Designing a nanobody against a bacterial PaaI family thioesterase

Target, a bacterial PaaI family thioesterase: MSLIPDSELSGYAKLIGYRLMRWEPDFAEIVLDLGPEHHNRGHVAHGGVLATLIDTACGFAGCWAPPGESRAAVTLSMTTQFLAPAKSGRLIATGRRVGGGRGVFFATAEIRDADGAVVARGEGVFRYRDSSNRP

Starting nanobody, numbered sequentially like the target: QVQLVESGGGLVQAGGSLRLSCAASGFLSLNGNIYWYRQAPGKEREWVAAIQLSNGDTRYADSVKGRFTISRDNAKNTVYLQMNSLKPEDTAVYYCNVQVPDYGGDTPNYWGQGTQVTVSA

Predicted complex (target, then binder):
């Protein structure tokens, strides 16, 4: 079940079609059902769509906060490796916070298709936007 | 659009029990995190309990741990706060809150109107 009801999605989440499915300490799972609107000229998922999933999974993973707190971040840099084409079906991006401190965090993400094959991987560096920090 | 309604508050003697309810009106499924907060007169609003509806994980403030239990009713799209062994210091207006997950800025929040709990000595 998607954690964000459709009426509450950001404009970008609506535009791309991704959905947050799990959000736990240091972890996030994002899904996207591929359609023609996501294709490049070669009729496979555009690299920018895959980069969006990597960025989003990483950002959520580092910004989980316990009750009474909130965390926000902006992307400083990210890298995406495109490992296999994806044409249709559901993509599953899993993001994990793997390090960081008060001001920045590091996260990795991986995109798999419905058969479990790795489509893309990535990592990034993110800056927290306020004084809400992790120990 | 999310709309939250709390109920079940009232007056109870110390040591007694109450069950609070939070129903999401106009919302067919609560898929995110649901929180209970409380605010005593002249105090800041404080967190009490939370449940993540996707997996059922629960968390509690230390001041209520062992006495309060948060739960859900899947059939009625409702979250409950069972409050046992109530103390006068539990006297407060209790609020249900839903936070929409986000990491890029302000996290959207929805609050109910609150329900009064009064615990007499």
């Amino acid at each position: 079940m998607s954690l964000i009801p459709d009426s509450e999605l950001s404009g970008y989440a609506k535009l791309i079609g991704y959905r947050l499915m799990r959000w736990e300490p240091d972890f996030a799972e994002i899904v996207l059902d591929l359609g023609p609107e996501h294709h490049n000229r070669g009729h496979v998922a555009h690299g920018g769509v895959l980069a969006t999933l990597i960025d989003t999974a990483c950002g959520f993973a580092g910004c989980w906060a316990p009750p009474g707190e909130s965390r926000a971040a902006v992307t400083l840099s990210m890298t995406t490796q495109f490992l296999a084409p994806a044409k249709s079906g559901r993509l599953i991006a899993t993001g994990r916070r793997v390090g960081g401190g008060r001001g920045v965090f590091f996260a990795t993400a991986e995109i798999r298709d419905a058969d479990g094959a790795v489509v893309a991987r990535g990592e990034g560096v993110f800056r927290y936007r306020d004084s809400s920090n992790r120990p | 659009q999310v709309q939250l309604v709390e109920s079940g508050g009232g007056l109870v003697q110390a040591g007694g029990s109450l069950r609070l309810s939070c129903a999401a009106s106009g919302f067919l499924s609560l898929n995110g995190n649901i929180y209970w907060y409380r605010q005593a007169p002249g105090k800041e609003r404080e967190w009490v309990a939370a449940i993540q509806l996707s997996n059922g994980d629960t968390r509690y403030a230390d001041s209520v741990k062992g006495r309060f239990t948060i739960s859900r009713d899947n059939a009625k799209n409702t979250v409950y706060l069972q409050m046992n062994s109530l103390k006068p210091e539990d006297t407060a207006v209790y609020y249900c809150n839903v936070q929409v997950p986000d990491y890029g800025g302000d996290t959207p929040n929805y609050w109910g109107q609150g329900t009064q709990v009064t615990v007499s000595a």

All structures and outcomes here come from computed predictions, not from measurements of binding.

1. Q: What does the replacement D57L do in the nanobody's CDR2? A: Predicted binding is about the same. Leucine trades a negative charge for a hydrophobic side chain, but neither version has a reliably modelled position on the target. The starting design remains the reference, the best design so far and the one each candidate is built from and compared with.

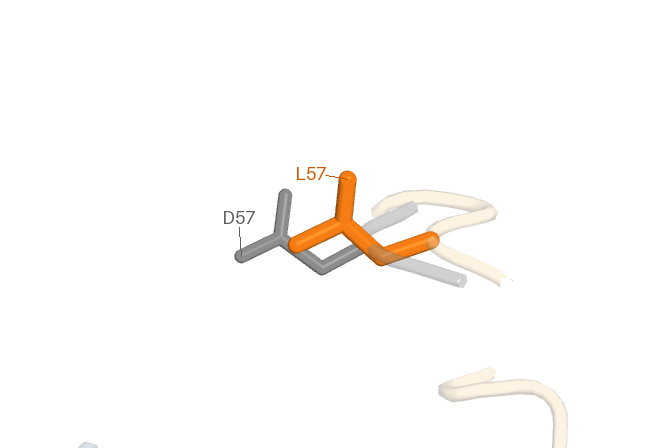
D57L, with no target residue near enough to draw; close-ups show the old side chain in gray, the new in orange and target residues in blue. These views use one predicted model apiece and draw its polar contacts as dashes; the discussion ignores those that don't recur across predictions.

2. Q: How does N31S + P101S + Y103N, spanning CDR1 and CDR3, fare? A: The combination is expected to hurt. It swaps a rigid proline and an aromatic ring for small polar residues and shortens residue 31. The complex stays uncertain, no single replacement can be blamed, and none is kept.

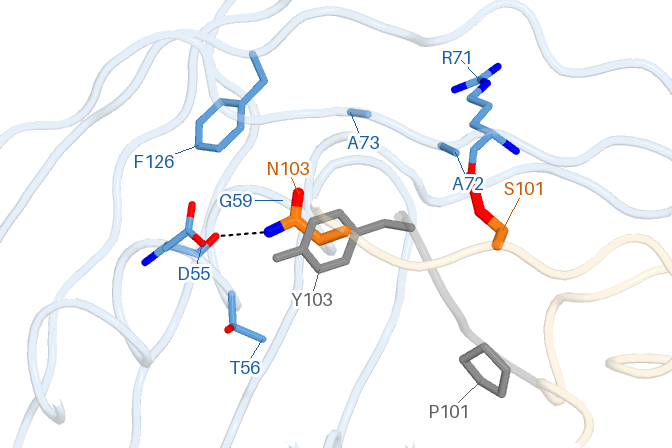
Y103N + P101S with target D55, T56, G59, R71, A72, A73 and F126.

3. Q: What about Y103M alone? A: Predicted binding is weaker. A flexible, hydrophobic methionine takes the place of the flat ring in CDR3, but with no dependable placement before or after, contacts cannot say why this costs anything. Y103 stays.

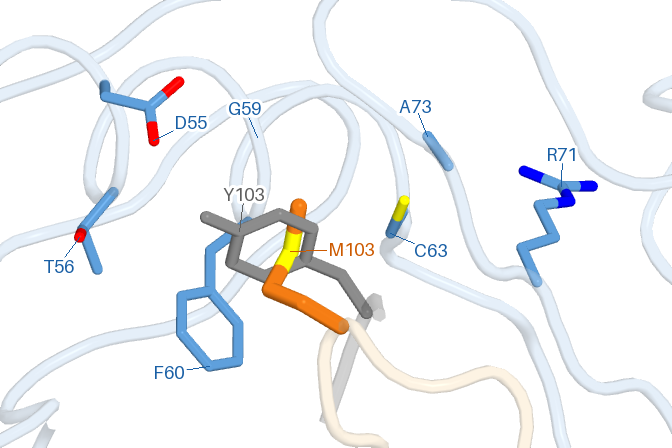
Y103M with target D55, T56, G59, F60, C63, R71 and A73.

4. Q: What happens with Y110N, near the end of CDR3? A: This replacement is expected to hurt and is dropped. Asparagine can still form hydrogen bonds but has less reach and packing surface than tyrosine. Whether that is the cause is unclear while the docking remains unresolved.

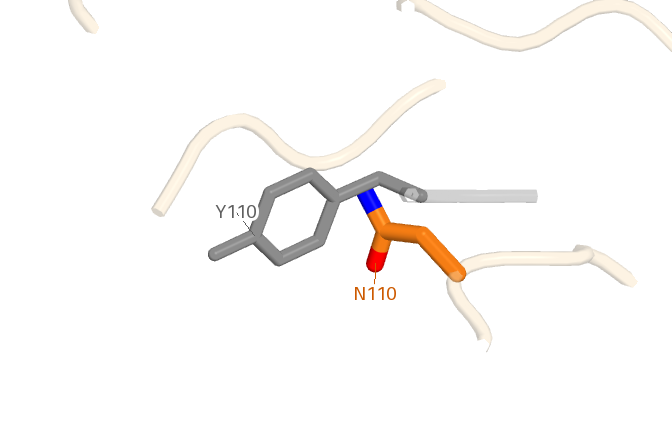
Y110N, with the old binder laid onto the new pose and no target residue close enough to draw.

5. Q: How does Y103H + Y110F compare? A: Predicted binding comes out weaker. Both CDR3 positions stay aromatic, though 103 gets a smaller, more polar ring and 110 loses its hydroxyl. There is still no trustworthy interface to interpret, and the reference keeps both tyrosines.

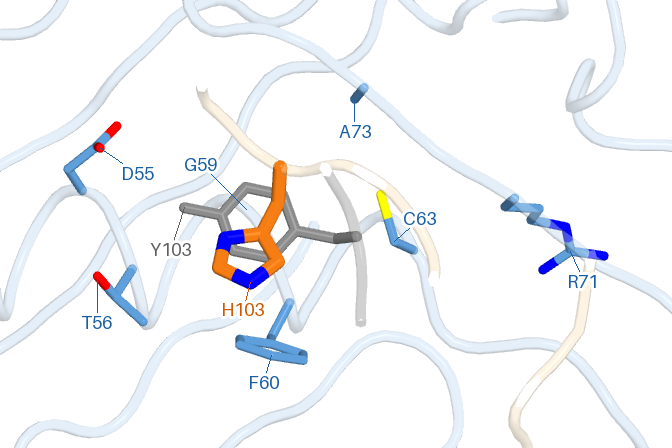
Y103H with target D55, T56, G59, F60, C63, R71 and A73.

6. Q: What does Y35I do at the end of CDR1? A: It leaves predicted binding essentially unchanged. The tyrosine had no reliable placement, and the branched isoleucine only grazes G68 in a target loop. That slight touch brings no clear benefit, so the starting design is still the reference.

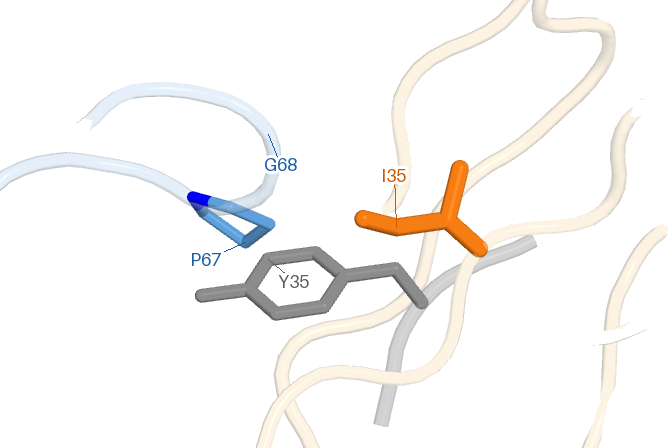
Y35I with target P67 and G68.

7. Q: What comes of L28T + Y103W + G104S? A: Predicted binding is stronger, and this candidate becomes the reference. Where the placement was uncertain, W103 in CDR3 now lies against the target's helical residues D55, T56, G59, F60 and C63 and strand residues A73 and F126. Its backbone also hydrogen-bonds to that of A73. The S104 backbone bonds to target R129, while T28 in CDR1 makes no lasting contact. Tryptophan's broad ring plausibly fills the space between helix and strands, though the replacements arrive together and share the credit.

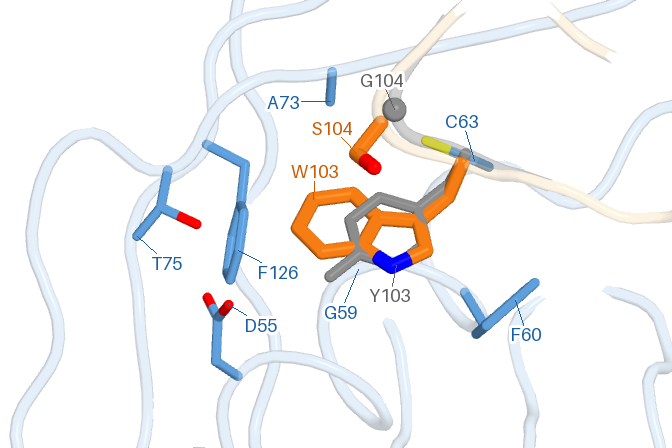
Y103W + G104S with target D55, G59, F60, C63, A73, T75 and F126.

8. Q: What is the effect of Y35F + R59S + G105D, one in each CDR? A: The set is expected to hurt, so it is not kept. F35 rests against target P67 as the tyrosine did, but S59 only skims that proline, which the long arginine had packed against. D105 forms a salt bridge with target R129, which glycine hardly reached. Lost packing or lost glycine flexibility may outweigh the new charge pair, but the effects cannot be separated.

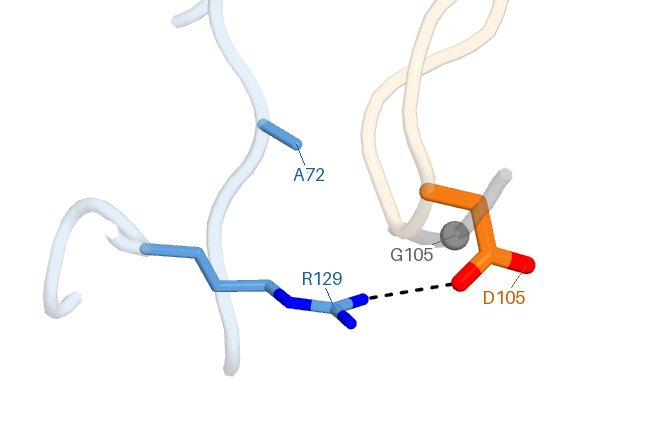
G105D with target A72 and R129.

9. Q: What does W103L do? A: Predicted binding is far weaker. Tryptophan spanned the target's helix and strands and made a backbone bond to A73, whereas with leucine the nanobody has no reliable placement. This isolates position 103 and suggests that hydrophobicity is not enough without the large, flat ring. W103 is retained.

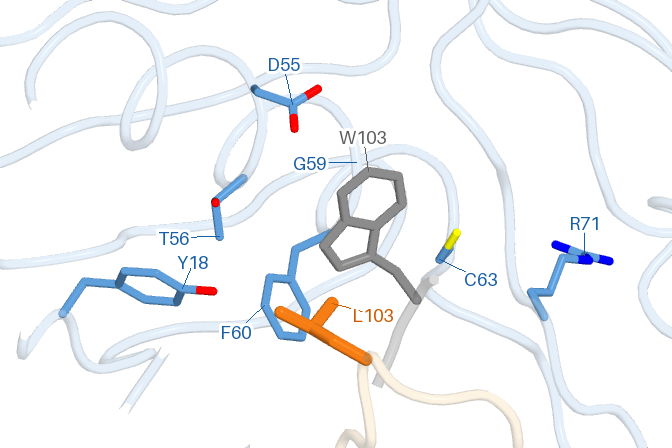
W103L with target Y18, D55, T56, G59, F60, C63 and R71.

10. Q: How does N31F + T107P fare? A: The pair is expected to help and joins the reference. In CDR1, N31 only brushed target M1, S2, L3 and P5, while F31 packs against P5 and E8, its ring a natural partner for proline. Residue 107 has no steady contact either way, though proline may stiffen CDR3. Elsewhere, binder Y35 gains packing on target G68, and binder Q52 packs and hydrogen-bonds with target W64. Binder W47 and P101 lose their packing on target P67 and L20, respectively. Neither replacement can claim the gain alone.

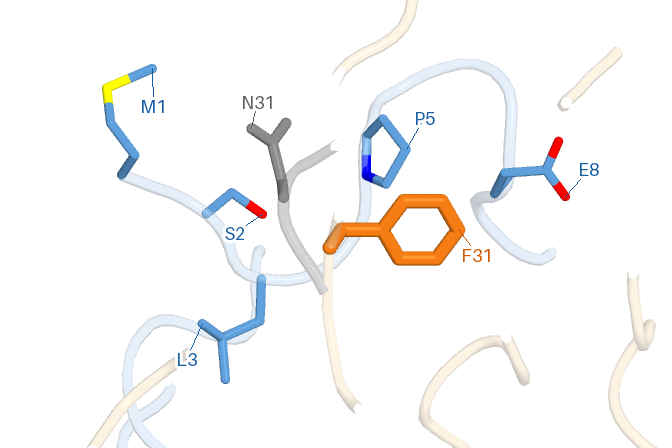
N31F with target M1, S2, L3, P5 and E8.

11. Q: What happens with W103V? A: It is expected to hurt badly and is discarded. The packing from target D55 through to F126 and the bond to A73 give way to an uncertain complex. Short, branched valine probably cannot fill the site, in keeping with the leucine result.

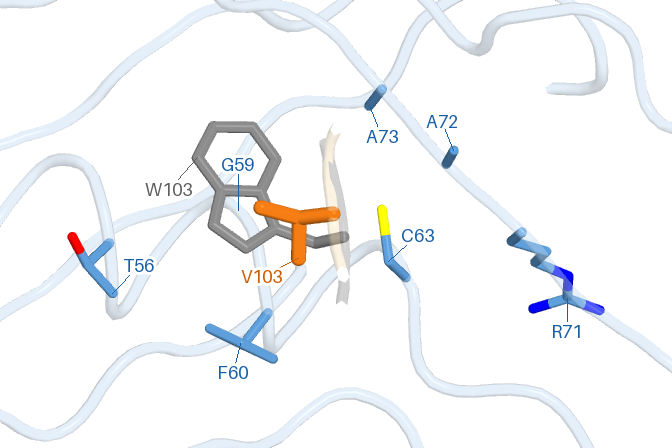
W103V with target T56, G59, F60, C63, R71, A72 and A73.

12. Q: What does N33K bring to CDR1? A: Stronger predicted binding, which makes this the new reference. Asparagine had no consistent contact, but lysine hydrogen-bonds to the backbone of target A65, P66 and E69 and packs on P67. Its length and positive tip seem well suited to the loop's carbonyl oxygens. Binder Y35 also gains a bond to the target G68 backbone, and binder Q52 gains packing on P67 while losing its bond to target W64. Binder A50 and V100 lose their packing on target P67 and E8, respectively.

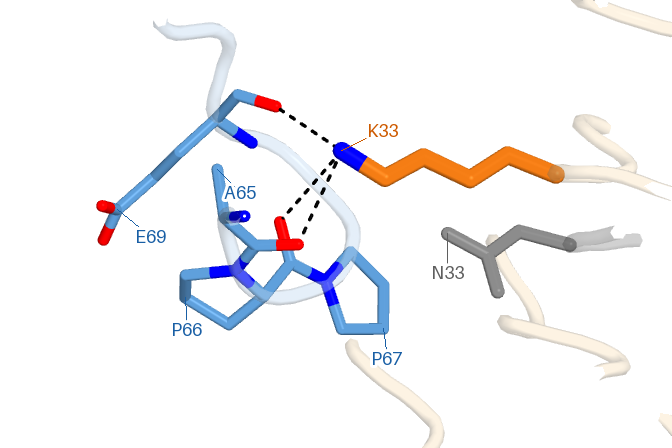
N33K with target A65, P66, P67 and E69.

13. Q: How does Y35M compare? A: Predicted binding is weaker, so tyrosine stays. Y35 packed on target G68 and bonded to its backbone, while methionine, which has no hydroxyl, lies against P67 instead. Binder K33 also loses its bond to target P66. New packing by binder A50, V100 and W103 on target P67, E8 and T56, respectively, apparently does not compensate.

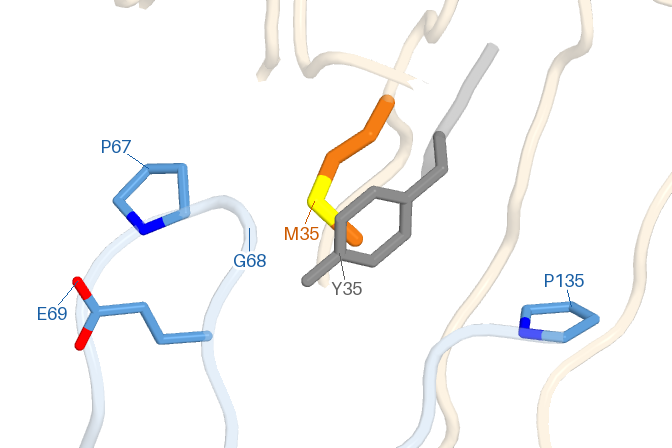
Y35M with target P67, G68, E69 and P135.

14. Q: What is the effect of K33G? A: Glycine is expected to hurt, and K33 is kept. Without a side chain, the position loses its bonds to target A65, P66 and E69 and its packing on P67. Binder Y35 loses its bond to target G68, and binder V2 and D57 lose packing, though A50 and V100 regain some. Like the asparagine, glycine suggests that reaching this loop takes a long hydrogen-bond donor.

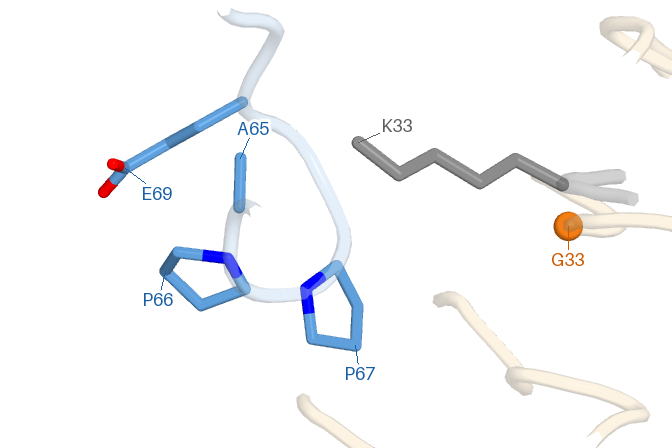
K33G with target A65, P66, P67 and E69.

15. Q: What does T58I do in CDR2? A: Predicted binding is far stronger, and the candidate takes over as the reference. Threonine and isoleucine both make only glancing contact with target P67, so the residue's own contacts do not explain the gain. Nearby, binder A50 now packs on P67, and binder S54 packs on target W23 and bonds to its backbone. Isoleucine may act indirectly, by changing how CDR2 sits.

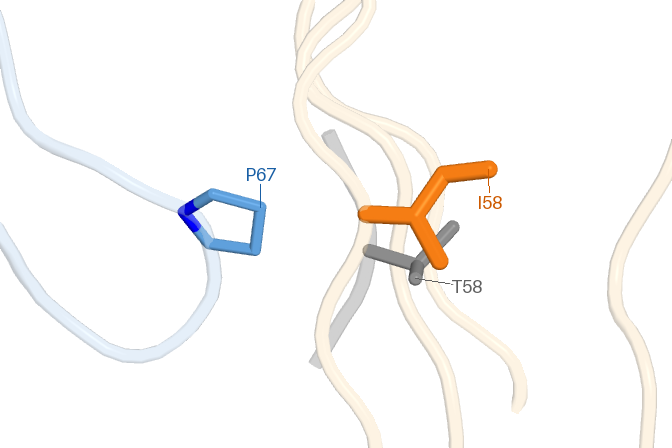
T58I with target P67.

16. Q: What about Y35H? A: This replacement is expected to hurt a great deal and is not adopted. Histidine still packs on target G68 but lacks tyrosine's bond to its backbone, perhaps because it is shorter. Binder Q52 loses its bond to target A65 and its packing on P67, and binder S54 stops packing on target W23. With the methionine result, this suggests tyrosine's ring and hydroxyl both matter once the loop is engaged, which may be why isoleucine made no difference in the unsettled starting design.

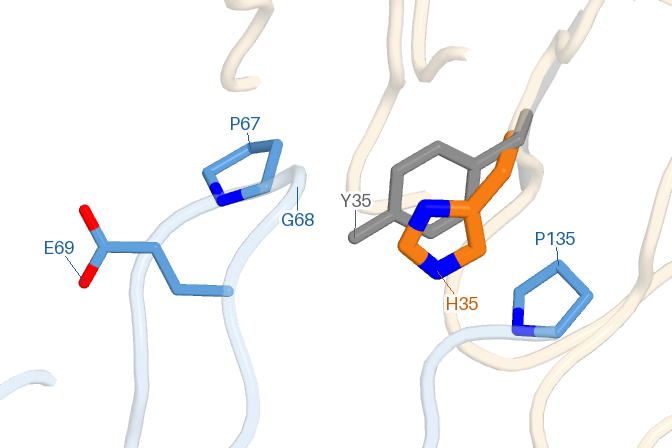
Y35H with target P67, G68, E69 and P135.

17. Q: How does P101F + D102K fare in CDR3? A: Predicted binding is much weaker, and the reference stands. F101 keeps proline's packing on target I4 and W23 and adds L3. Residue 102 reverses charge but only grazes target W23, F60 and R71 either way. The nanobody shifts: its F31 gains target I4 and its T28 and S29 backbones bond to target E8, but its K33 loses the bonds to target A65, P66 and E69. That loss probably matters, though either replacement could cause the shift.

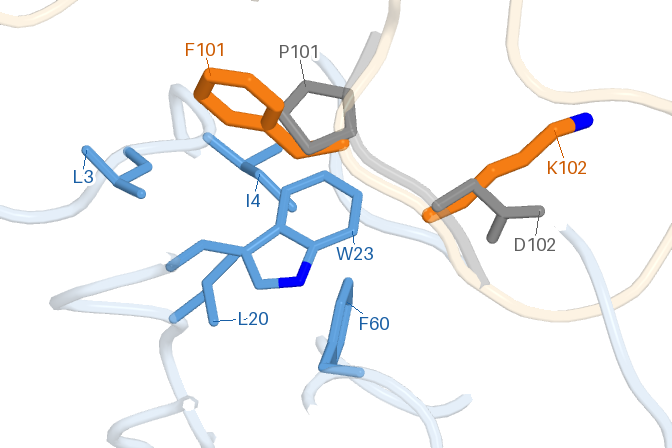
P101F + D102K with target L3, I4, L20, W23 and F60.

The best design overall is candidate 15, carrying L28T + N31F + N33K + T58I + Y103W + G104S + T107P. It has a confidently modelled interface and far stronger predicted binding than the start.

Final nanobody: QVQLVESGGGLVQAGGSLRLSCAASGFTSLFGKIYWYRQAPGKEREWVAAIQLSNGDIRYADSVKGRFTISRDNAKNTVYLQMNSLKPEDTAVYYCNVQVPDWSGDPPNYWGQGTQVTVSA

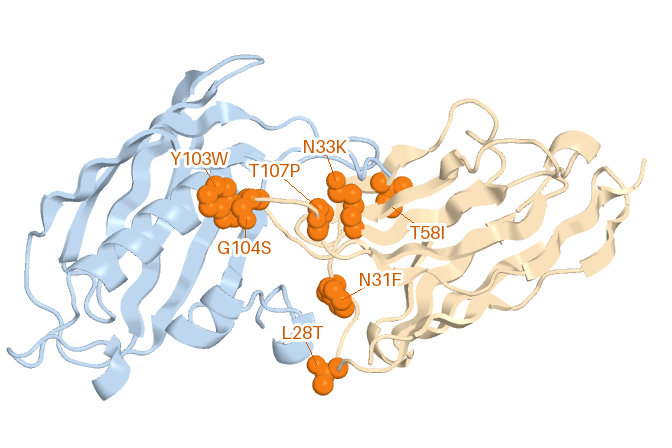
The final complex, with the target pale blue, the binder pale orange and side chains that differ from the start as orange spheres.

What does this target want from a binder? The predictions favor tryptophan at nanobody position 103, packed among target D55, G59, F60, C63, A73 and F126, with backbone bonds from W103 to target A73 and from S104 to target R129.

They also favor hydrogen-bond donors that reach the backbone of the target loop from A65 to E69, especially lysine at 33 and tyrosine at 35. Binder Q52 and R59 add bonds to this loop, R59 forms a salt bridge with E69, and binder W47 and A50 supply packing. Isoleucine is preferred over threonine at 58, apparently indirectly, with binder S54 and N55 lying against target W23 and W64, respectively. Near the target's N-terminus, the favored design packs F31 on P5 and E8 and P101 on I4 and W23, and bonds Y110 to E8.

The predictions disfavor leucine or valine in place of W103, short residues at 33, methionine or histidine at 35, and P101F + D102K together. An added salt bridge or extra packing is not expected to help automatically when existing contacts with the target loop are given up.